A proline juts from a loop at this binding site, with aromatic side chains of the starting antibody gathered around it. The target is a hypervirulence associated protein TUDOR domain-containing protein from Dikarya, possibly just one domain of it.

Target sequence: MCDNKVTDKHENVINPGDYVGTKIRGGMHEGHVEEIIMDQKRAEEVAVKNPPKVRFKNKNGKMVAHNPSTLEINDTQ

Starting antibody Fv: VH: QVQLQESGPGLVKPSQTLSLTCSFSGFSLTTPGMHVGWIRQPSGKGLEWLAHIRSSDKKFYNPSLKSRLTISKDTSKNQVSLKITSVTAADTAVYFCARGQGSLLTSESWGQGTLVTVSS VL: DIQMTQSTSSLSASVGDRVTITCRASQSIDSALNWYQQKPGKAVKLLIYWRNYLQSGVPSRFSGSGSGTDYTLTISSLQQEDFATYFCQQLRSIPPTFGQGTKLEIK

In silico complex, binder last:
């Protein structure tokens, strides 16, 4: 069993349910982590590339995926 | 290993202020994302969330009790305190503290609980 | 406040049984749902967080599922140490409310 820990841009551990965000062209993606994708098989099932990826539903309802190191956990809410 | 222990007065008279202390070890409330909170359980009843405090000093209170609650931390002593003013018999319960880490206020580790009885 | 309802307050089962415990929210909670185990005289134990994620040290016979307003905790093969009271909790909004509990007893 592998270590499934990933960290955000400040080296804080990201867990399912955490509220994360990152800037993108034209705005921001943010939402609660739904899943942390660690292996290639799961990545293919959910159509993401180059795990590890953090997958979450953005505010517009669409699922997005980002590299863990580009994310920031928001724990002030 | 994470440990939390509640301490309180045992018995409190109506209208007085209830003071509770959570003493903990195995983690620091200076760690980003860390939080400690209080949950209570009246005898034979369910669990009621009271308050949480984050390492950032952000505080969360149950709206139904908000004017009566004060949560604070002393990070140098590894302690979190809760005060409940103007107590009544409805405040008789076992009081638990719990800690977690992250955006949600998940109670990952709990203390054993301390009974507080409000009686005249 | 979001009300959490556990429709069964007490459930009898035998060692080895598959057991399900249900929890319903008064409005959608978007998977922000935890499950806890409570035994008399013991600290409450987190079992499941964020709908279906198993807390470290919790046996794999425990699992969670659900969506929207309806969530379940499943014990695939009940063990002697699993007789306890189980609570769900929503974390979608303040206050993060608990269900009233389901007591699992030996048949």
């Amino acid at each position: 069993m592998c270590d499934n820990k990933v960290t955000d841009k400040h080296e804080n551990v990201i867990n399912p349910g955490d509220y994360v965000g990152t800037k993108i062209r034209g705005g921001m993606h943010e939402g609660h982590v739904e899943e942390i994708i660690m292996d290639q098989k799961r990545a293919e099932e959910v159509a993401v590339k180059n795990p590890p990826k953090v997958r979450f539903k953005n505010k517009n309802g669409k699922m997005v995926a980002h590299n863990p190191s580009t994310l920031e956990i928001n724990d002030t809410q | 290993q994470v440990q939390l222990q509640e301490s309180g007065p045992g018995l409190v008279k109506p209208s007085q202020t209830l003071s509770l202390t959570c003493s903990f070890s195995g983690f620091s409330l200076t760690t980003p994302g860390m939080h400690v909170g209080w949950i209570r359980q009246p005898s034979g009843k369910g669990l009621e969330w009271l308050a949480h405090i984050r390492s950032s000093d952000k505080k969360f209170y149950n709206p139904s009790l908000k004017s009566r609650l004060t949560i604070s931390k002393d990070t140098s002593k590894n302690q979190v305190s809760l005060k409940i003013t103007s107590v009544t018999a409805a405040d008789t319960a076992v009081y638990f503290c719990a800690r977690g880490q992250g955006s949600l206020l998940t109670s990952e580790s709990w203390g054993q609980g301390t009974l507080v009885t409000v009686s005249s | 406040d979001i009300q959490m309802t556990q429709s069964t307050s007490s459930l009898s089962a035998s060692v080895g049984d598959r057991v399900t415990i249900t929890c319903r929210a008064s409005q959608s909670i978007d998977s922000a749902l935890n499950w806890y185990q409570q035994k008399p005289g013991k600290a409450v134990k987190l079992l499941i967080y964020w709908r279906n994620y198993l807390q470290s040290g919790v046996p794999s016979r425990f699992s969670g599922s659900g969506s929207g307003t309806d969530y379940t905790l499943t014990i695939s093969s009940l063990q002697q140490e699993d007789f306890a009271t189980y609570f769900c909790q929503q974390l979608r909004s303040i206050p993060p409310t608990f269900g009233q509990g389901t007591k699992l007893e030996i048949k």

All structures and binding changes here come from computation, not experiment. Residues are numbered sequentially along each chain.

At the start, the light chain covers that proline, target P16, and the strand from H32 to E34. The heavy chain meets target G17 to Y19 and the tail from N74 to Q77. Each mutant is built on and compared with the baseline, the best design so far.

## Heavy-chain R54S+L104V

Heavy-chain R54 rests against target D75 and hydrogen-bonds to its backbone, while heavy-chain L104 touches target G17. What happens when both shrink?

Result: The mutant is predicted to bind far more weakly and is dropped. It has no reliable modelled position on the target. Shorter side chains may fail to reach their partners, but neither mutation can be blamed alone.

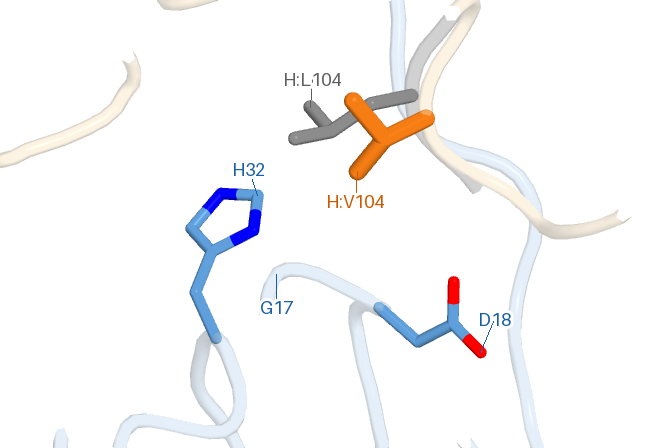
Heavy-chain L104V near target G17, D18 and H32, with the old side chain gray, the new one orange and target residues blue. Here and below, any dashes link polar atoms that lie close in one sampled model; the discussion ignores those that don't recur across predictions.

## Light-chain P96L

Light-chain P96, in CDR-L3, has no lasting contact with the target. What does leucine do here?

Result: It makes a poorer predicted binder, so proline stays. Leucine finds no steady partner either, but heavy-chain contacts shift: G33 releases target D75, F60 leaves target Q77, and Q101 gains a hydrogen bond to target N15. Proline's rigidity may help position the neighboring loops.

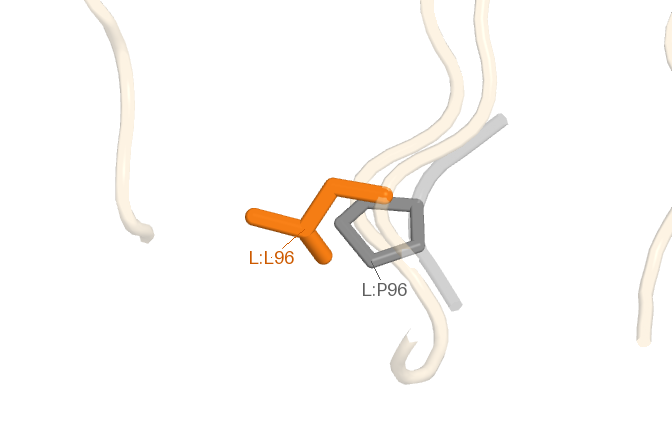
Light-chain P96L, with no target residue near enough to show.

## Heavy-chain F60Y

Heavy-chain F60, in CDR-H2, lies against target Q77. Does adding a hydroxyl to its ring matter?

Result: This mutant is predicted to bind more tightly and becomes the baseline. Tyrosine keeps the contact, and heavy-chain L104 and the light-chain L91 backbone now reach target Q77 too. At target D75, heavy-chain R54 trades its hydrogen bond for a salt bridge, while heavy-chain G33 loses its bond. The more polar ring may help the tail settle differently.

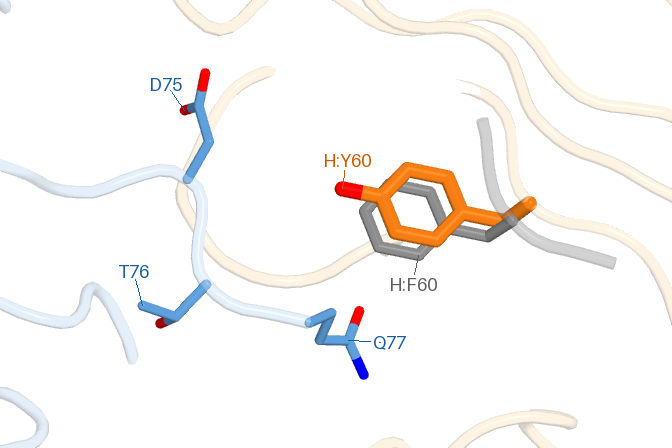
Heavy-chain F60Y beside target D75, T76 and Q77.

## Light-chain R92P+I94V

Light-chain R92 and I94, both in CDR-L3, only graze target Q77. How do proline and valine compare?

Result: The pair is predicted to bind worse and is set aside. Both still just brush Q77, while light-chain W50 loses its hydrogen bond to the target V33 backbone. The local contacts do not explain the decline, though the loop may change shape.

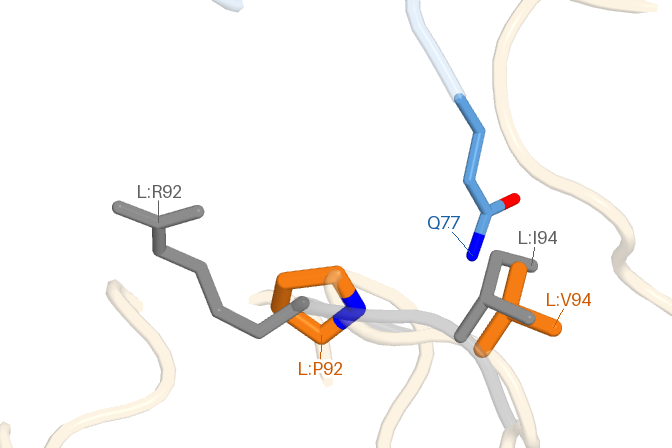
Light-chain R92P+I94V with target Q77.

## Light-chain W50T

Light-chain W50, in CDR-L2, spans target P16, G17 and H32 and hydrogen-bonds to E34 and the V33 backbone. What if it becomes threonine?

Result: Predicted binding is far weaker, and tryptophan stays. No dependable bound arrangement emerges, probably because threonine cannot cover the surface that the broad indole ring does.

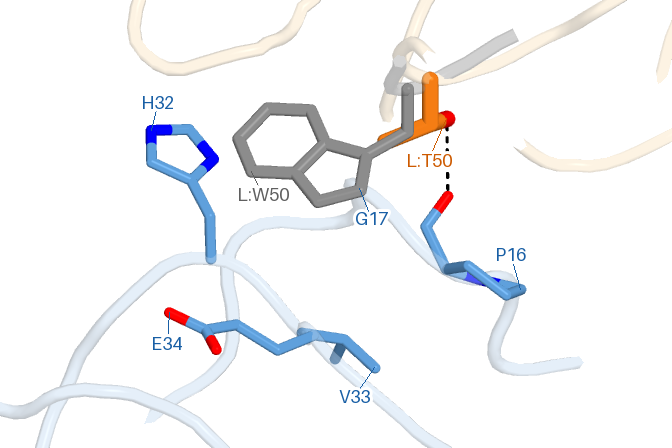
Light-chain W50T among target P16, G17, H32, V33 and E34.

## Heavy-chain R54N+S103H

Heavy-chain R54 forms a salt bridge with target D75. Heavy-chain S103, in CDR-H3, nestles against target D18 and Y19, hydrogen-bonding to both and to N74. How do asparagine and histidine fare?

Result: The mutant is far inferior by the score and is discarded. Its placement on the target is uncertain. Lost charge, crowding at the serine's site, or both could be responsible.

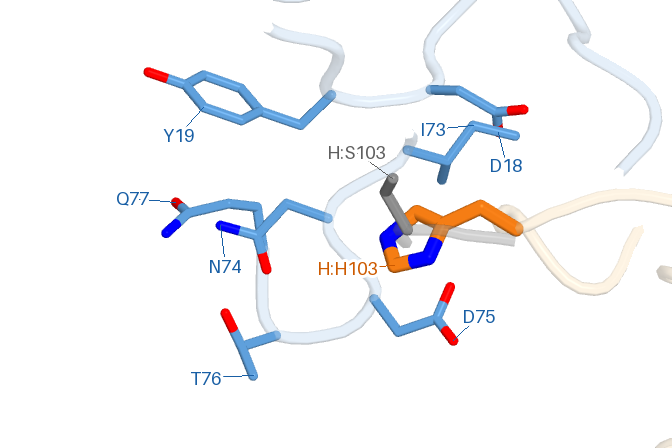
Heavy-chain S103H with target D18, Y19 and I73 through Q77.

## Heavy-chain L104V + light-chain Y49M

Heavy-chain L104 touches target G17 and Q77, and light-chain Y49, a framework residue, leans on target P16. What comes of valine and methionine?

Result: This is a much poorer predicted binder, so the baseline stands. Valine keeps target G17 and bonds to D18 through its backbone, but loses Q77. Methionine touches target N15 and P16. Heavy-chain S103 also gives up some contacts, suggesting that the pair unsettles CDR-H3.

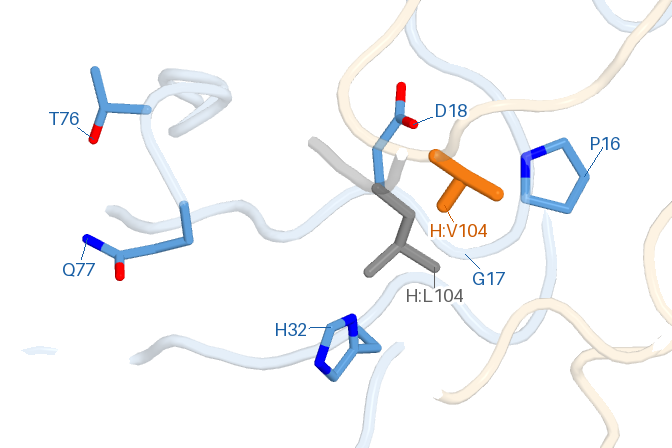
Heavy-chain L104V amid target P16, G17, D18, H32, T76 and Q77.

## Heavy-chain R54Y+L104G

Heavy-chain R54 pairs with target D75, while heavy-chain L104 lies against target G17 and Q77. What about tyrosine and glycine in their places?

Result: The mutant is predicted to bind far worse and is not kept. No trustworthy complex is modelled. Tyrosine removes a positive charge, and glycine removes packing and adds flexibility, so either may contribute.

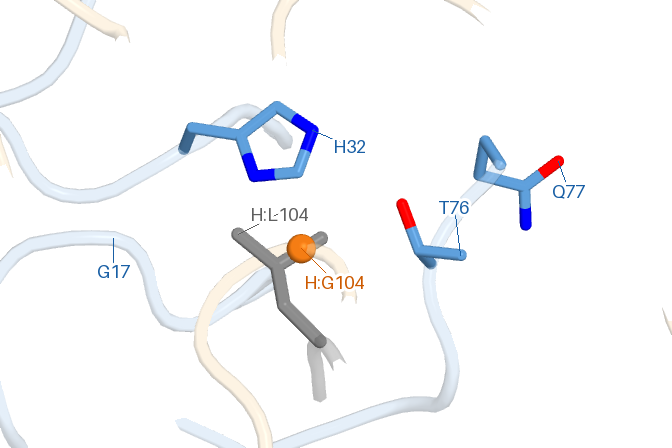
Heavy-chain L104G near target G17, H32, T76 and Q77.

## Light-chain N52K

Light-chain N52, in CDR-L2, has no consistent target partner. Does lysine change anything?

Result: The mutant is a better predicted binder, and N52K joins the baseline. Lysine only skims target E34, while heavy-chain R54 swaps its salt bridge for a bond to the target D75 backbone. Extra positive charge near the acidic E34 is a plausible reason for the gain.

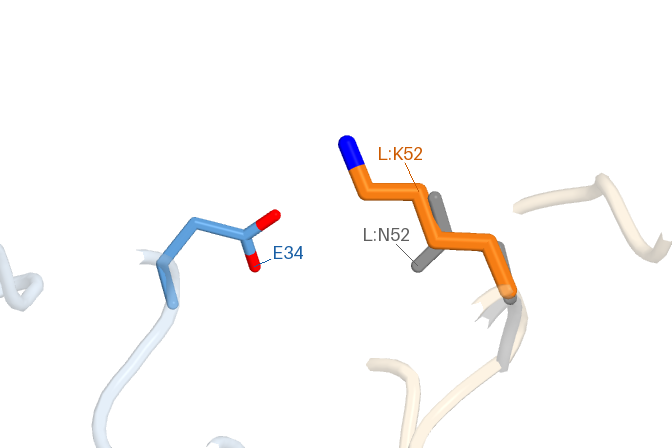
Light-chain N52K beside target E34.

## Light-chain Y49L

The ring of light-chain Y49 sits against target P16. How does leucine do in that spot?

Result: It is predicted to bind much more weakly, so tyrosine remains. Leucine makes only glancing contact with target N15 and P16, and light-chain W50 loses its bond to target E34. Aromatic rings stack well on proline, which could explain both this outcome and the earlier one involving methionine.

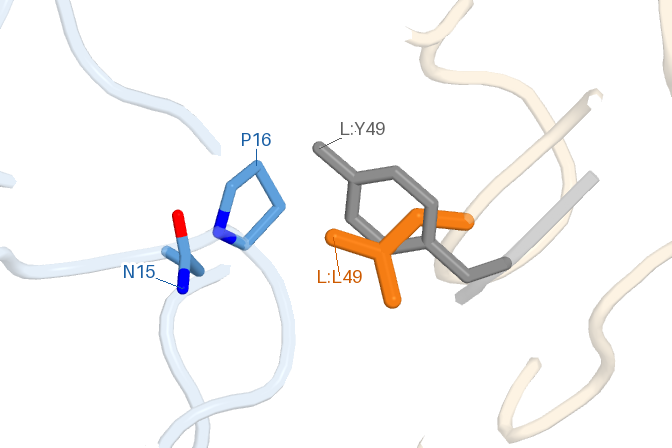
Light-chain Y49L with target N15 and P16.

## Light-chain R51N

Light-chain R51, in CDR-L2, forms a salt bridge with target E34. What follows from a neutral asparagine?

Result: The mutant is inferior by the score, and arginine is retained. Asparagine makes no steady contact, and the bond from light-chain W50 to target E34 disappears too. This fits the idea that E34 favors long, positive neighbors.

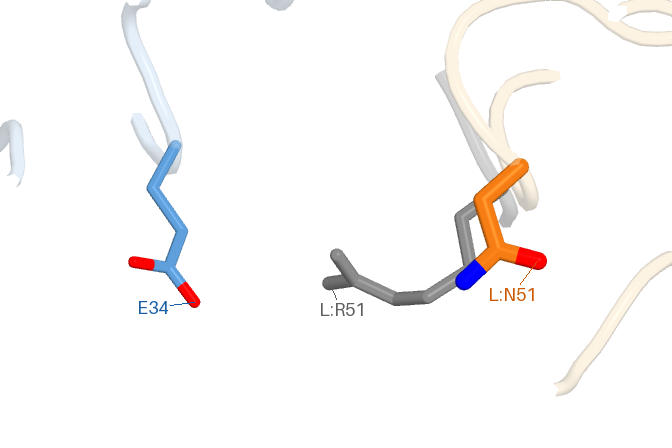
Light-chain R51N near target E34.

## Heavy-chain S56N

Heavy-chain S56, in CDR-H2, lightly brushes target T76. What does the longer asparagine do?

Result: Predicted binding is about the same, and the baseline keeps serine. Asparagine hydrogen-bonds to target D75, and heavy-chain R54 regains its salt bridge there but loses its bond to that backbone. The new polar contacts may only repay the cost of displacing water.

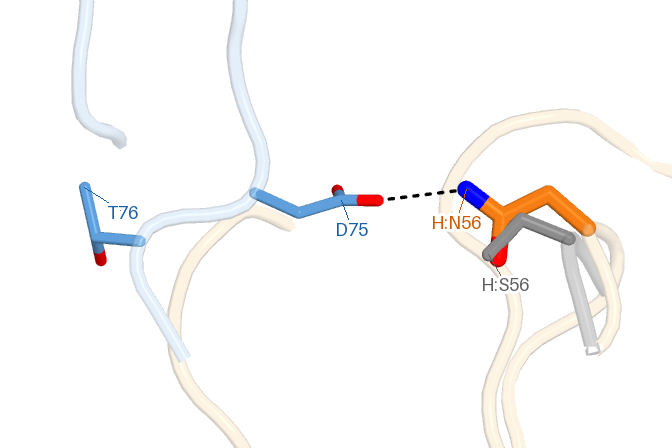
Heavy-chain S56N beside target D75 and T76.

## Heavy-chain D57G+L105S

Neither heavy-chain D57, in CDR-H2, nor L105, in CDR-H3, touches the target consistently. What happens with glycine and serine?

Result: The mutant is predicted to bind better, and both mutations enter the baseline. Serine hydrogen-bonds to target Q77 through its side chain and backbone. Heavy-chain H52 also engages Q77, and heavy-chain R54 returns to a salt bridge with target D75. Glycine has no steady contact, but removing a negative charge may ease repulsion from the acidic tail. The credit cannot be divided between them.

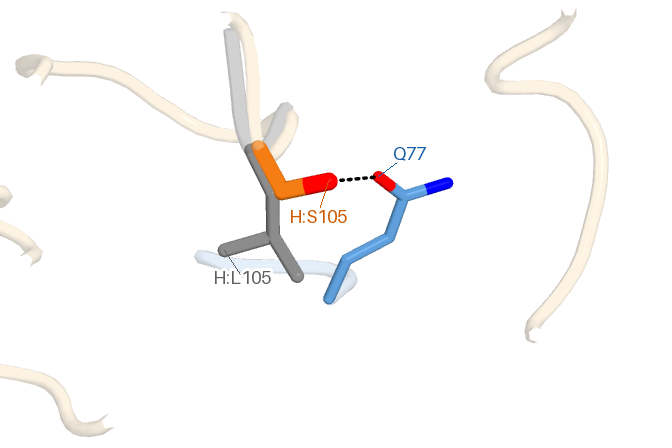
Heavy-chain L105S with target Q77.

## Heavy-chain S103H

Heavy-chain S103 now hydrogen-bonds to target D18, Y19, N74, T76 and Q77. What does histidine do on its own?

Result: Binding is predicted to be far weaker, so serine stays. The antibody cannot be placed with confidence. Histidine is probably too bulky for the gap between strand and tail, which could also account for the R54N+S103H outcome.

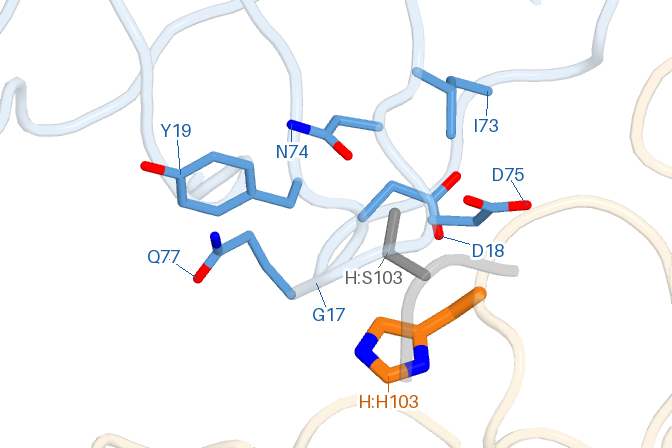
Heavy-chain S103H among target G17, D18, Y19, I73, N74, D75 and Q77.

## Heavy-chain G33K

Heavy-chain G33, in CDR-H1, scarcely reaches target D75. How does lysine fare near that acid?

Result: The mutant is about level by the score and is not carried forward. Lysine forms a salt bridge with target D75, lies against I73 and bonds to its backbone. The cost of pinning down a flexible side chain may cancel these gains.

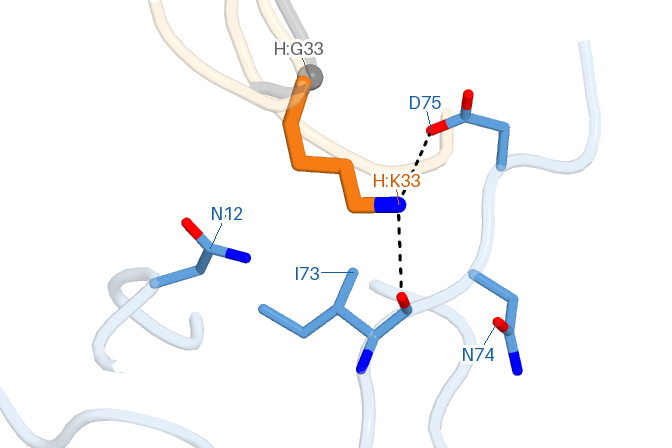
Heavy-chain G33K near target N12, I73, N74 and D75.

## Heavy-chain G102N

Heavy-chain G102, in CDR-H3, has only faint contact with target D18 and D75. Does asparagine make a difference?

Result: The mutant is predicted to bind about equally well, leaving the baseline unchanged. Asparagine touches the same residues just as faintly, so it seems to fit without adding anything.

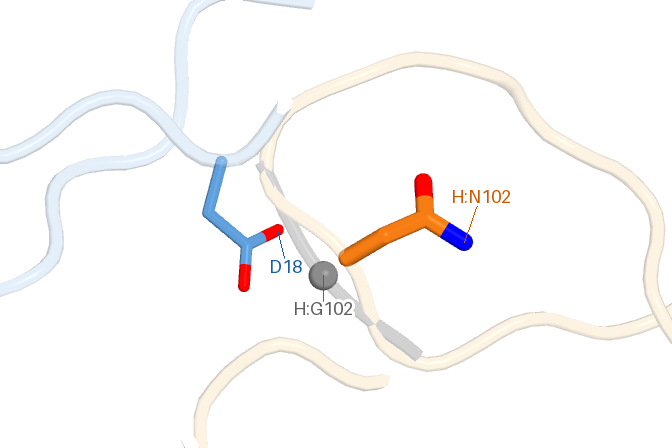
Heavy-chain G102N beside target D18.

## What the target wants

The best design carries heavy-chain D57G+F60Y+L105S and light-chain N52K. It is predicted to bind far better than the starting antibody, and its interface is modelled with confidence.

Final sequence: VH: QVQLQESGPGLVKPSQTLSLTCSFSGFSLTTPGMHVGWIRQPSGKGLEWLAHIRSSGKKYYNPSLKSRLTISKDTSKNQVSLKITSVTAADTAVYFCARGQGSLSTSESWGQGTLVTVSS VL: DIQMTQSTSSLSASVGDRVTITCRASQSIDSALNWYQQKPGKAVKLLIYWRKYLQSGVPSRFSGSGSGTDYTLTISSLQQEDFATYFCQQLRSIPPTFGQGTKLEIK

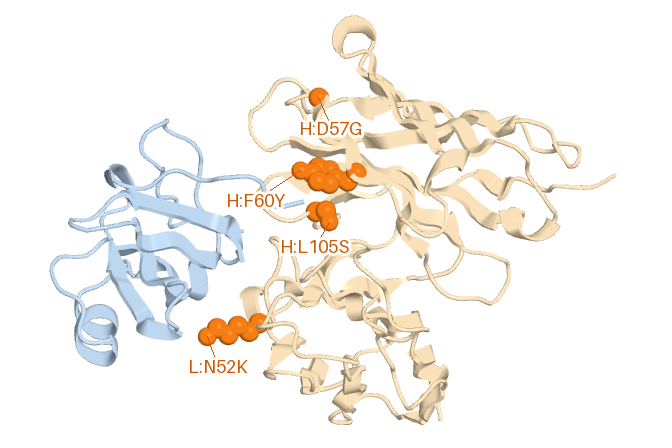
The whole final complex, with the target pale blue, the antibody pale orange and side chains that differ from the start as orange spheres.

On the light chain, the predictions favor aromatic Y49 and W50 around target P16, alongside the untested Y53. They also favor positive residues at light-chain 51 and 52, which both form salt bridges with target E34 in the final model.

On the heavy chain, they favor a small, hydrogen-bonding S103 between the target's strand and tail, and Y60 against target Q77. Heavy-chain H52 and S105 give that glutamine polar partners, though S105 is tested only together with G57. Heavy-chain R54, opposite target D75, and the hydrophobic L104 look worth keeping, although neither is mutated alone.

The predictions argue against bulk at heavy-chain 103, removing the rings at light-chain 49 or 50, neutralizing light-chain 51, and adding or removing prolines in CDR-L3 without care. Extra polar contacts with target D75 from heavy-chain 33 or 56 bring no clear predicted gain.